Substitutions in a minibinder against a Chitinophaga phosphohydrolase

A loop tyrosine stands out in this binding site, with charged loops and a partly nonpolar helix for neighbours. It belongs to the target, a predicted metal-dependent HD superfamily phosphohydrolase from Chitinophaga. The binder has 67 residues and three helices. All structures and binding changes here come from computation, not measurement.

Target sequence: MKPLILEYLWTDLCSKYTTNEALIKTSFEQLTAAYNEEGRHYHTLTHIRNMISSAYLHETLIRDKDAMLFAIFFHDVVYDATAKDNEEKSAAAAVDFLHKINFWGDEIDEVAALIMATKTHTAGDNPDTCILLDLDLEILGTNEGTYHRYTQQIRQEYAAYPDLLYNPGRKKVLRHFLEKPFIYCTETFREQLEASARKNIENEIATL

Starting binder: MTQYEREQIELLALLDKFKADPSTLSEDEVRRLVQLTIKTFMTQFFGDGYNPKKDPDDENFIRDYYQ

Structure prediction before any mutation:
Amino acid sequence: MKPLILEYLWTDLCSKYTTNEALIKTSFEQLTAAYNEEGRHYHTLTHIRNMISSAYLHETLIRDKDAMLFAIFFHDVVYDATAKDNEEKSAAAAVDFLHKINFWGDEIDEVAALIMATKTHTAGDNPDTCILLDLDLEILGTNEGTYHRYTQQIRQEYAAYPDLLYNPGRKKVLRHFLEKPFIYCTETFREQLEASARKNIENEIATL
Amino acid sequence: MTQYEREQIELLALLDKFKADPSTLSEDEVRRLVQLTIKTFMTQFFGDGYNPKKDPDDENFIRDYYQ
Repeated sequence: MKPLILEYLWTDLCSKYTTNEALIKTSFEQLTAAYNEEGRHYHTLTHIRNMISSAYLHETLIRDKDAMLFAIFFHDVVYDATAKDNEEKSAAAAVDFLHKINFWGDEIDEVAALIMATKTHTAGDNPDTCILLDLDLEILGTNEGTYHRYTQQIRQEYAAYPDLLYNPGRKKVLRHFLEKPFIYCTETFREQLEASARKNIENEIATL
Repeated sequence: MTQYEREQIELLALLDKFKADPSTLSEDEVRRLVQLTIKTFMTQFFGDGYNPKKDPDDENFIRDYYQ
């Protein structure tokens, strides 16, 4: 029942800002179409649902819940594994929609900044940035079966690259995460997930 | 055109050549293709300006390919 739950949450969120029921419905259909695009295996509505579920579990850590939810819904709306401007285009899509529902200007800029932070996995001055980044990386610290499925989904999204290219590229990315003092930005996620994320990454590197 | 954009054009050309017939690439071209791919993945995940460390495993992939 995953799409129905997301549609309810989307409708509830947007209804705070607009009474235009047709716009709410068509925008959700556009989001669904994007996250169902051929070639998406990990970056789907399942990813969005998991992040939203985790955001609710950690809601006391989040300062602007509506901005966070809009950022989650849009952050991968544009996704091409071979492109470098996915986050810019996803942020632009969010900004365009938020203007249509009369979401206010400073909060629109906050949503755009949250989405842009997912590009480099670097936090700015906004504490909610750390929360979004940790939600986006929560998958790394999941159990071994869930992590393994995630690695297979990512491999499928990078099908354009043969193993000779994918393996050293993926290994370098994973090693960069291990070089950081912490993968997670918040103490909550560090306490819960840091050790398991590092173990998962080390195990994946061994197979590349 | 930026250095990144020039390197993406080079990457795509080498990748297309590799997919069509790997035997048309020299060992240096294969090494360059691997290096460009690593740089591209690092830029995509961590942003512009990343210069990844040299890794002996990169040469292992090349060596294993030419066995």

Each step alters the template, the best binder so far.

Step 1. Gln8, in the binder's first helix, has no steady target contact. Would you expect Gln8 to Arg to help engagement?

Prediction: Yes, it should help. Arg8 forms a salt bridge with target Asp80, hydrogen-bonds to Thr82 and rests against Thr82 and Ala83. Its reach and positive charge probably suit this loop. Arg8 joins the template.

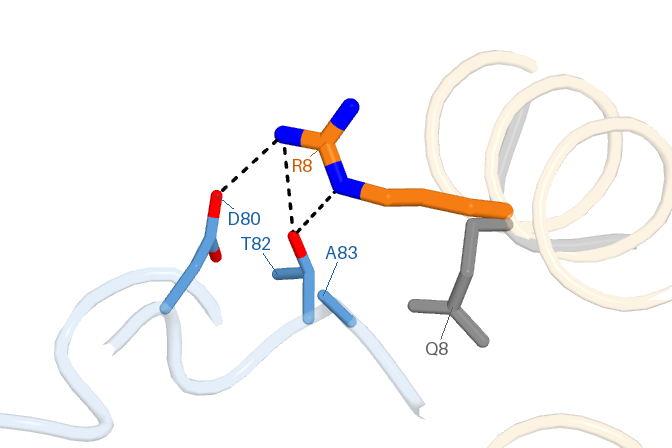
Gln8 to Arg near target Asp80, Thr82 and Ala83 (blue), old side chain gray and new orange, with the old binder laid onto the new pose. These views use one predicted model apiece and draw its polar contacts as dashes; the text follows the consensus of the predictions, so the two can differ.

Step 2. First-helix Phe18 touches target Pro162, and loop residue Gly47 shares a backbone hydrogen bond with target Lys119. Is binding better or worse with Phe18 to Val plus Gly47 to Ile?

Prediction: Far worse, with no reliable bound arrangement. Valine may lose the proline contact, or isoleucine may strain the loop; this pair cannot separate the two.

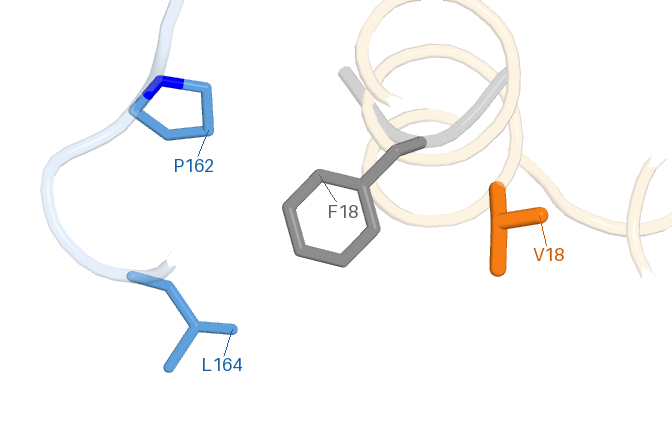
Phe18 to Val, laid onto the earlier pose, near target Pro162 and Leu164.

Step 3. Arg8 pairs with target Asp80, while second-helix Phe41 nestles among target Tyr158, Tyr161, Tyr166, Gly169 and Arg170. What would you anticipate from Arg8 to Ala with Phe41 to Glu?

Prediction: A steep decline, and the binder cannot be placed with confidence. Losing a salt bridge and putting charge into an aromatic pocket could both contribute.

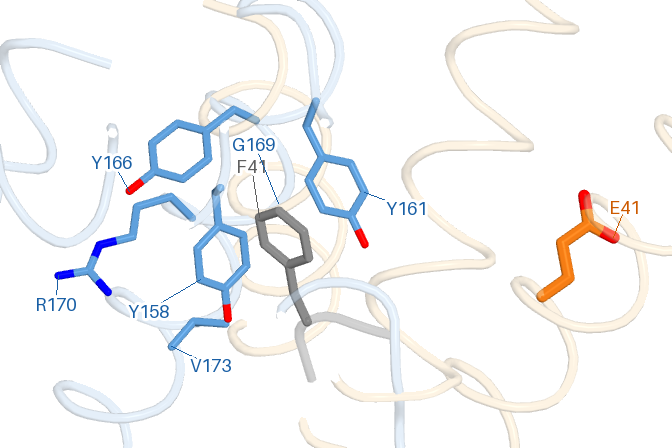
Phe41 to Glu, laid onto the earlier pose, among target Tyr158, Tyr161 and Tyr166.

Step 4. If the template acquires Gly47 to Asp, where its loop meets the backbone of target Lys119, which way does binding move?

Prediction: Downward, most likely. Asp47 gains a salt bridge to Lys119 but loses the backbone bond and approaches negatively charged target Glu88. Repulsion may add to the cost of losing glycine's flexibility.

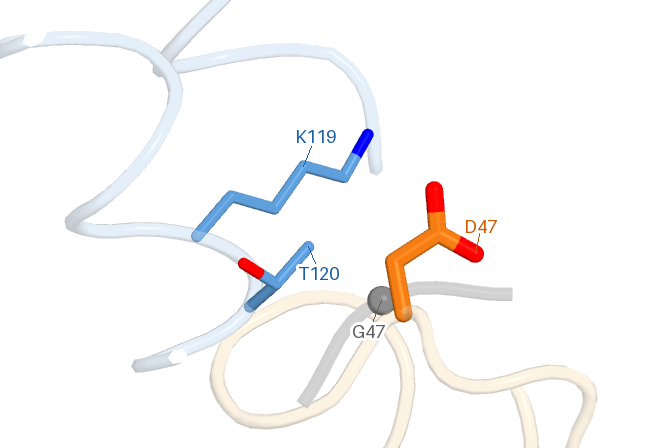
Gly47 to Asp beside target Lys119 and Thr120.

Step 5. First-helix Glu7 forms a salt bridge with target Lys84, and Phe41 fills the tyrosine pocket. What happens with Glu7 to Arg and Phe41 to Arg?

Prediction: Binding gets much weaker, and no dependable pose emerges. Arg7 may repel Lys84, and the pocket plausibly rejects either charge, though neither Phe41 substitution is tested alone.

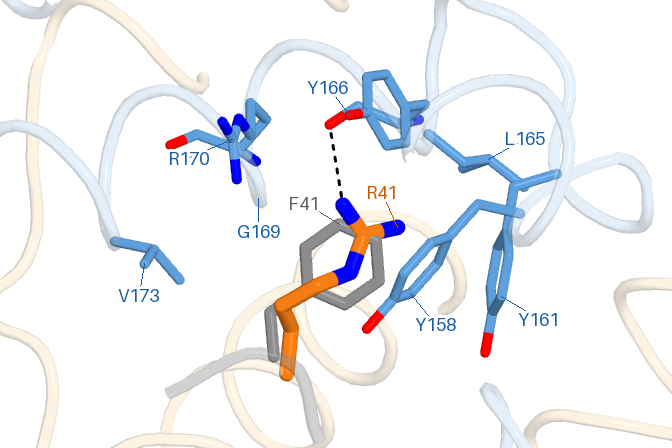
Phe41 to Arg among target Tyr158, Tyr161, Tyr166 and Arg170.

Step 6. First-helix Leu15 lies against target Tyr161. Could Leu15 to Arg boost binding?

Prediction: No, it likely reduces binding sharply. Arg15 only grazes target Thr82, Tyr161 and Leu165, suggesting that a compact nonpolar side chain fits this ring better.

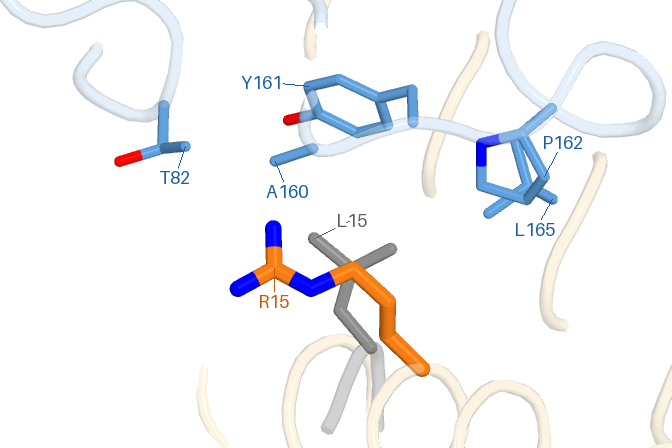
Leu15 to Arg near target Thr82, Tyr161 and Leu165.

Step 7. Second-helix Phe45 touches target Val173 and Phe177, and its backbone bonds to His121; third-helix Asn60 has no lasting target contact. Should Phe45 to Asn with Asn60 to Asp help?

Prediction: No, engagement seems unaffected. Asn45 loses only Phe177 and Asp60 gains no partner, so the ring at 45 looks dispensable. The template stands.

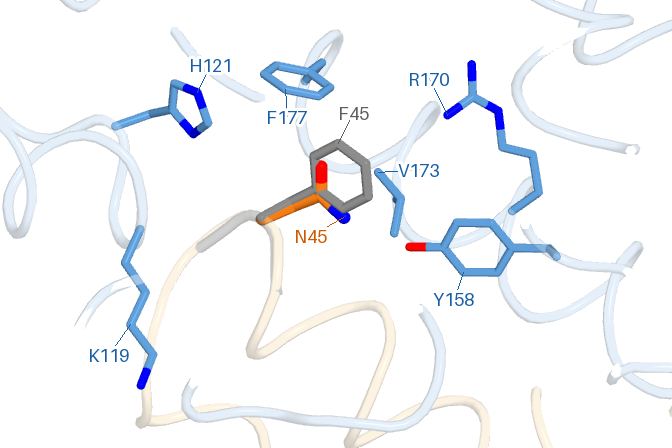
Phe45 to Asn near target His121, Val173 and Phe177.

Step 8. Second-helix Ile38 touches target Lys172, and Phe45 still meets target Val173 and Phe177. Does Ile38 to Tyr with Phe45 to Asn bind better or worse?

Prediction: Better. Tyr38 spreads across target Pro168, Gly169 and Lys172, while Asn45 behaves as before. Given step 7, the gain probably comes from the broad ring covering more of the target helix. Both substitutions enter the template.

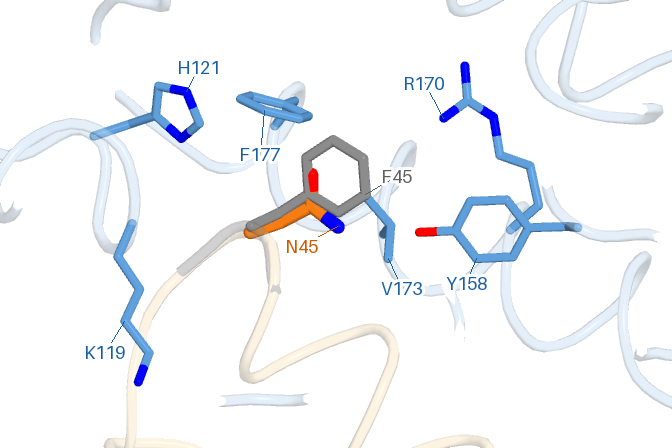
Phe45 to Asn with target His121, Tyr158, Val173 and Phe177.

Step 9. What would you anticipate from Glu7 to Gln, at the salt bridge with target Lys84?

Prediction: Essentially no change. Gln7 hydrogen-bonds to the same lysine, so a neutral polar partner apparently suffices. Glu7 stays.

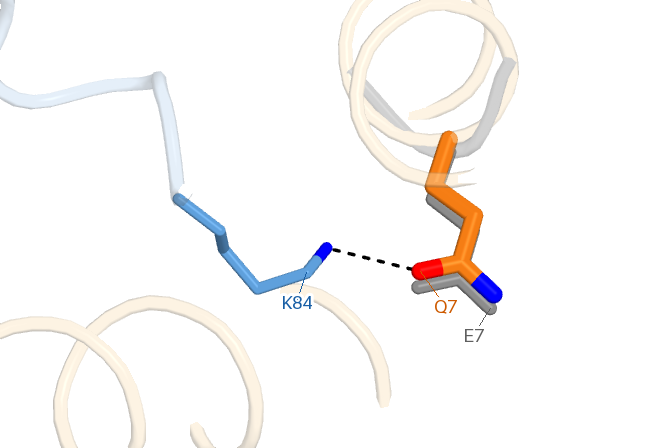
Glu7 to Gln beside target Lys84.

Step 10. First-helix Tyr4 leans on target Lys84 and Asp85 and hydrogen-bonds to Lys119. Which way would Tyr4 to Asp move binding?

Prediction: Probably nowhere. Asp4 gains a salt bridge with Lys84, perhaps offset by losing the Lys119 bond and nearing target Glu88. Tyr4 is retained.

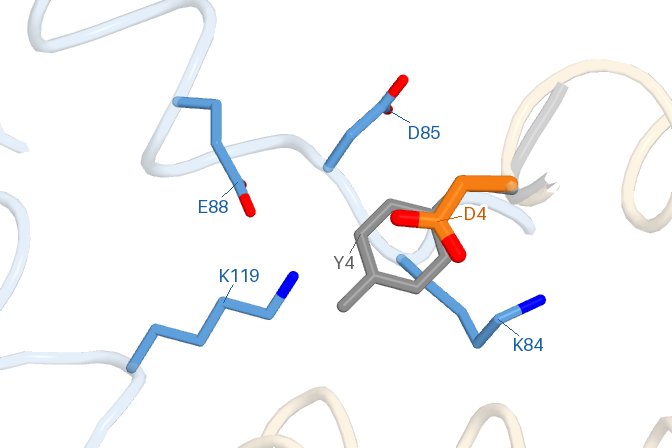
Tyr4 to Asp near target Lys84, Asp85, Glu88 and Lys119.

Step 11. Leu15 contacts target Tyr161, and second-helix Thr43 contacts target Lys84. What happens with Leu15 to Tyr and Thr43 to Asp?

Prediction: Binding weakens greatly. Yet Tyr15 touches target Ala160, Tyr161 and Pro162 and bonds to the Ala160 backbone, while Asp43 pairs with Lys84. These gains do not explain the drop. Binder Tyr4 and Glu5 lose bonds to target lysines, so the first helix may shift, but neither substitution is isolated.

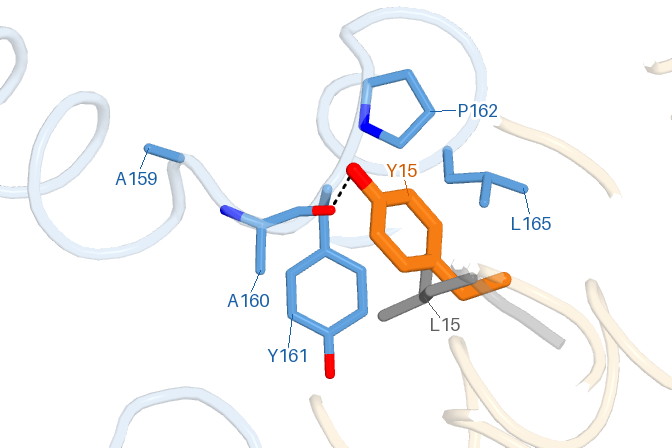
Leu15 to Tyr near target Ala160, Tyr161 and Pro162.

Step 12. Third-helix Asp58 has no steady target partner in the template. Could Asp58 to Val strengthen binding?

Prediction: Yes, it likely does. Val58 also lacks a partner, so direct contacts offer no explanation. Binder Phe61 now reaches target Pro168, hinting that the helix settles differently. Val58 is carried forward.

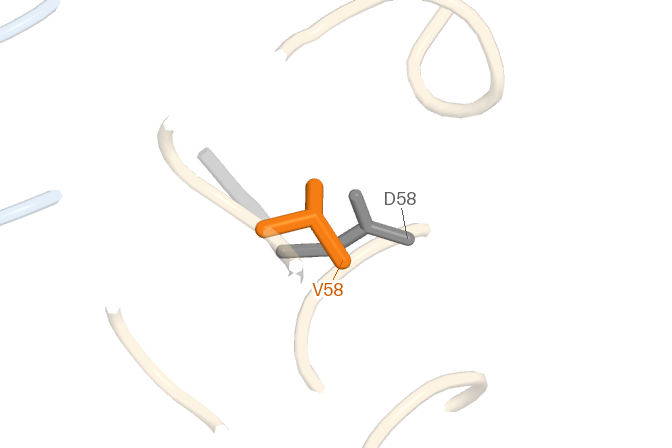
Asp58 to Val, with no target residue close enough to draw.

Step 13. Second-helix Gln44 hydrogen-bonds to target Tyr158 and the backbones of Ala81 and Ala83. Would you expect Gln44 to Ser to help?

Prediction: No, engagement looks about the same. The shorter serine keeps only the Ala83 bond, suggesting the full network is unnecessary. Gln44 stays.

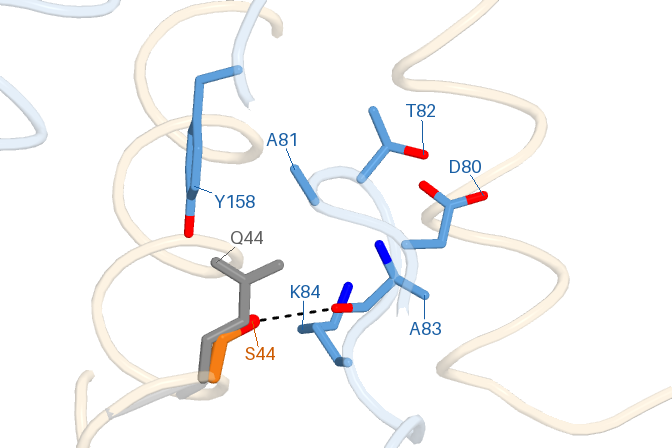
Gln44 to Ser near target Ala81, Ala83 and Tyr158.

Step 14. Phe18 still rests on target Pro162. Is binding better or worse with Phe18 to Val alone?

Prediction: Neither, although Val18 loses that contact. This points to Gly47 to Ile as the main liability in step 2, albeit on an earlier template. Phe18 remains.

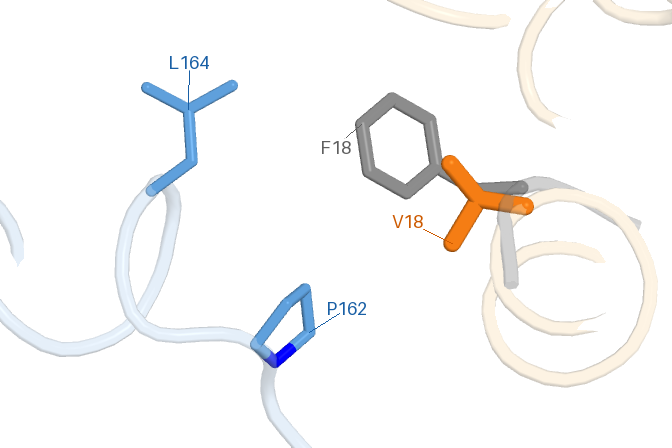
Phe18 to Val near target Pro162 and Leu164.

Step 15. Tyr4 meets target Lys84, Asp85 and Lys119, and second-helix Thr37 meets target Tyr161. What would you anticipate from Tyr4 to Asp with Thr37 to Ile?

Prediction: Essentially no change. Asp4 again sits between attraction and repulsion, and Ile37 adds contact with target Leu165 without evident benefit. Neither is kept.

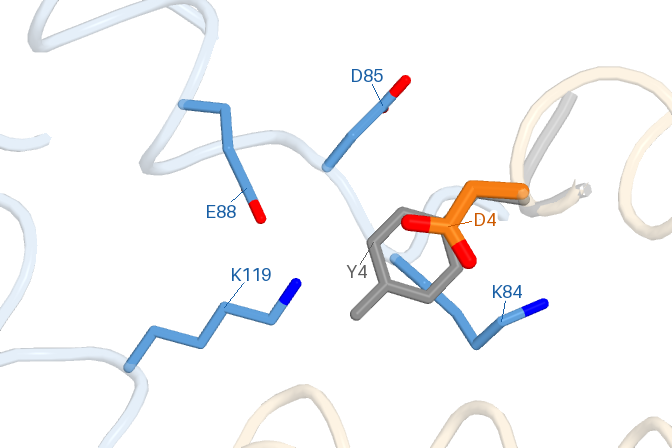
Tyr4 to Asp beside target Lys84, Asp85, Glu88 and Lys119.

Step 16. Second-helix Thr40 lies against target Thr82 and Lys84. Where would Thr40 to Val take binding?

Prediction: It probably stays flat. The similarly shaped valine keeps both contacts, so the hydroxyl seems unimportant. The template is unchanged.

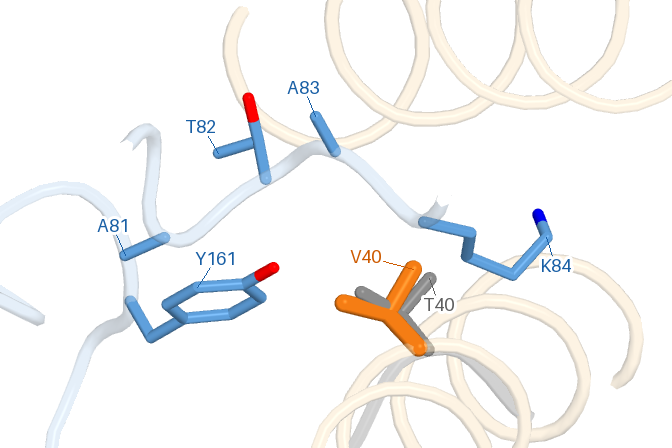
Thr40 to Val near target Thr82 and Lys84.

The best design, from step 12, combines Gln8 to Arg, Ile38 to Tyr, Phe45 to Asn and Asp58 to Val. It has a confidently modelled interface and is predicted to bind far better than the start.

Final binder: MTQYERERIELLALLDKFKADPSTLSEDEVRRLVQLTYKTFMTQNFGDGYNPKKDPDVENFIRDYYQ

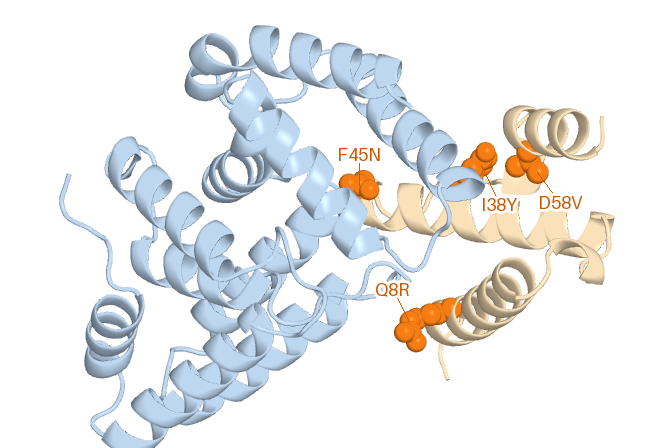
The final complex, target pale blue and binder pale orange, with side chains that differ from the start as orange spheres.

The predictions favor a nonpolar core: binder Phe41 in the target's tyrosine pocket, Leu15 against target Tyr161, and probably a broad ring at binder position 38. Around it, they favor Arg8 reaching target Asp80, Gly47 meeting the backbone of target Lys119, and valine over aspartate at binder position 58.

Binder positions 4, 7, 18, 37, 40, 44 and 45 each appear to tolerate an alternative. The predictions argue against arginine at 15 and replacing Gly47 and, on the weaker evidence of paired substitutions, against charge at 41 or extra bulk at 15.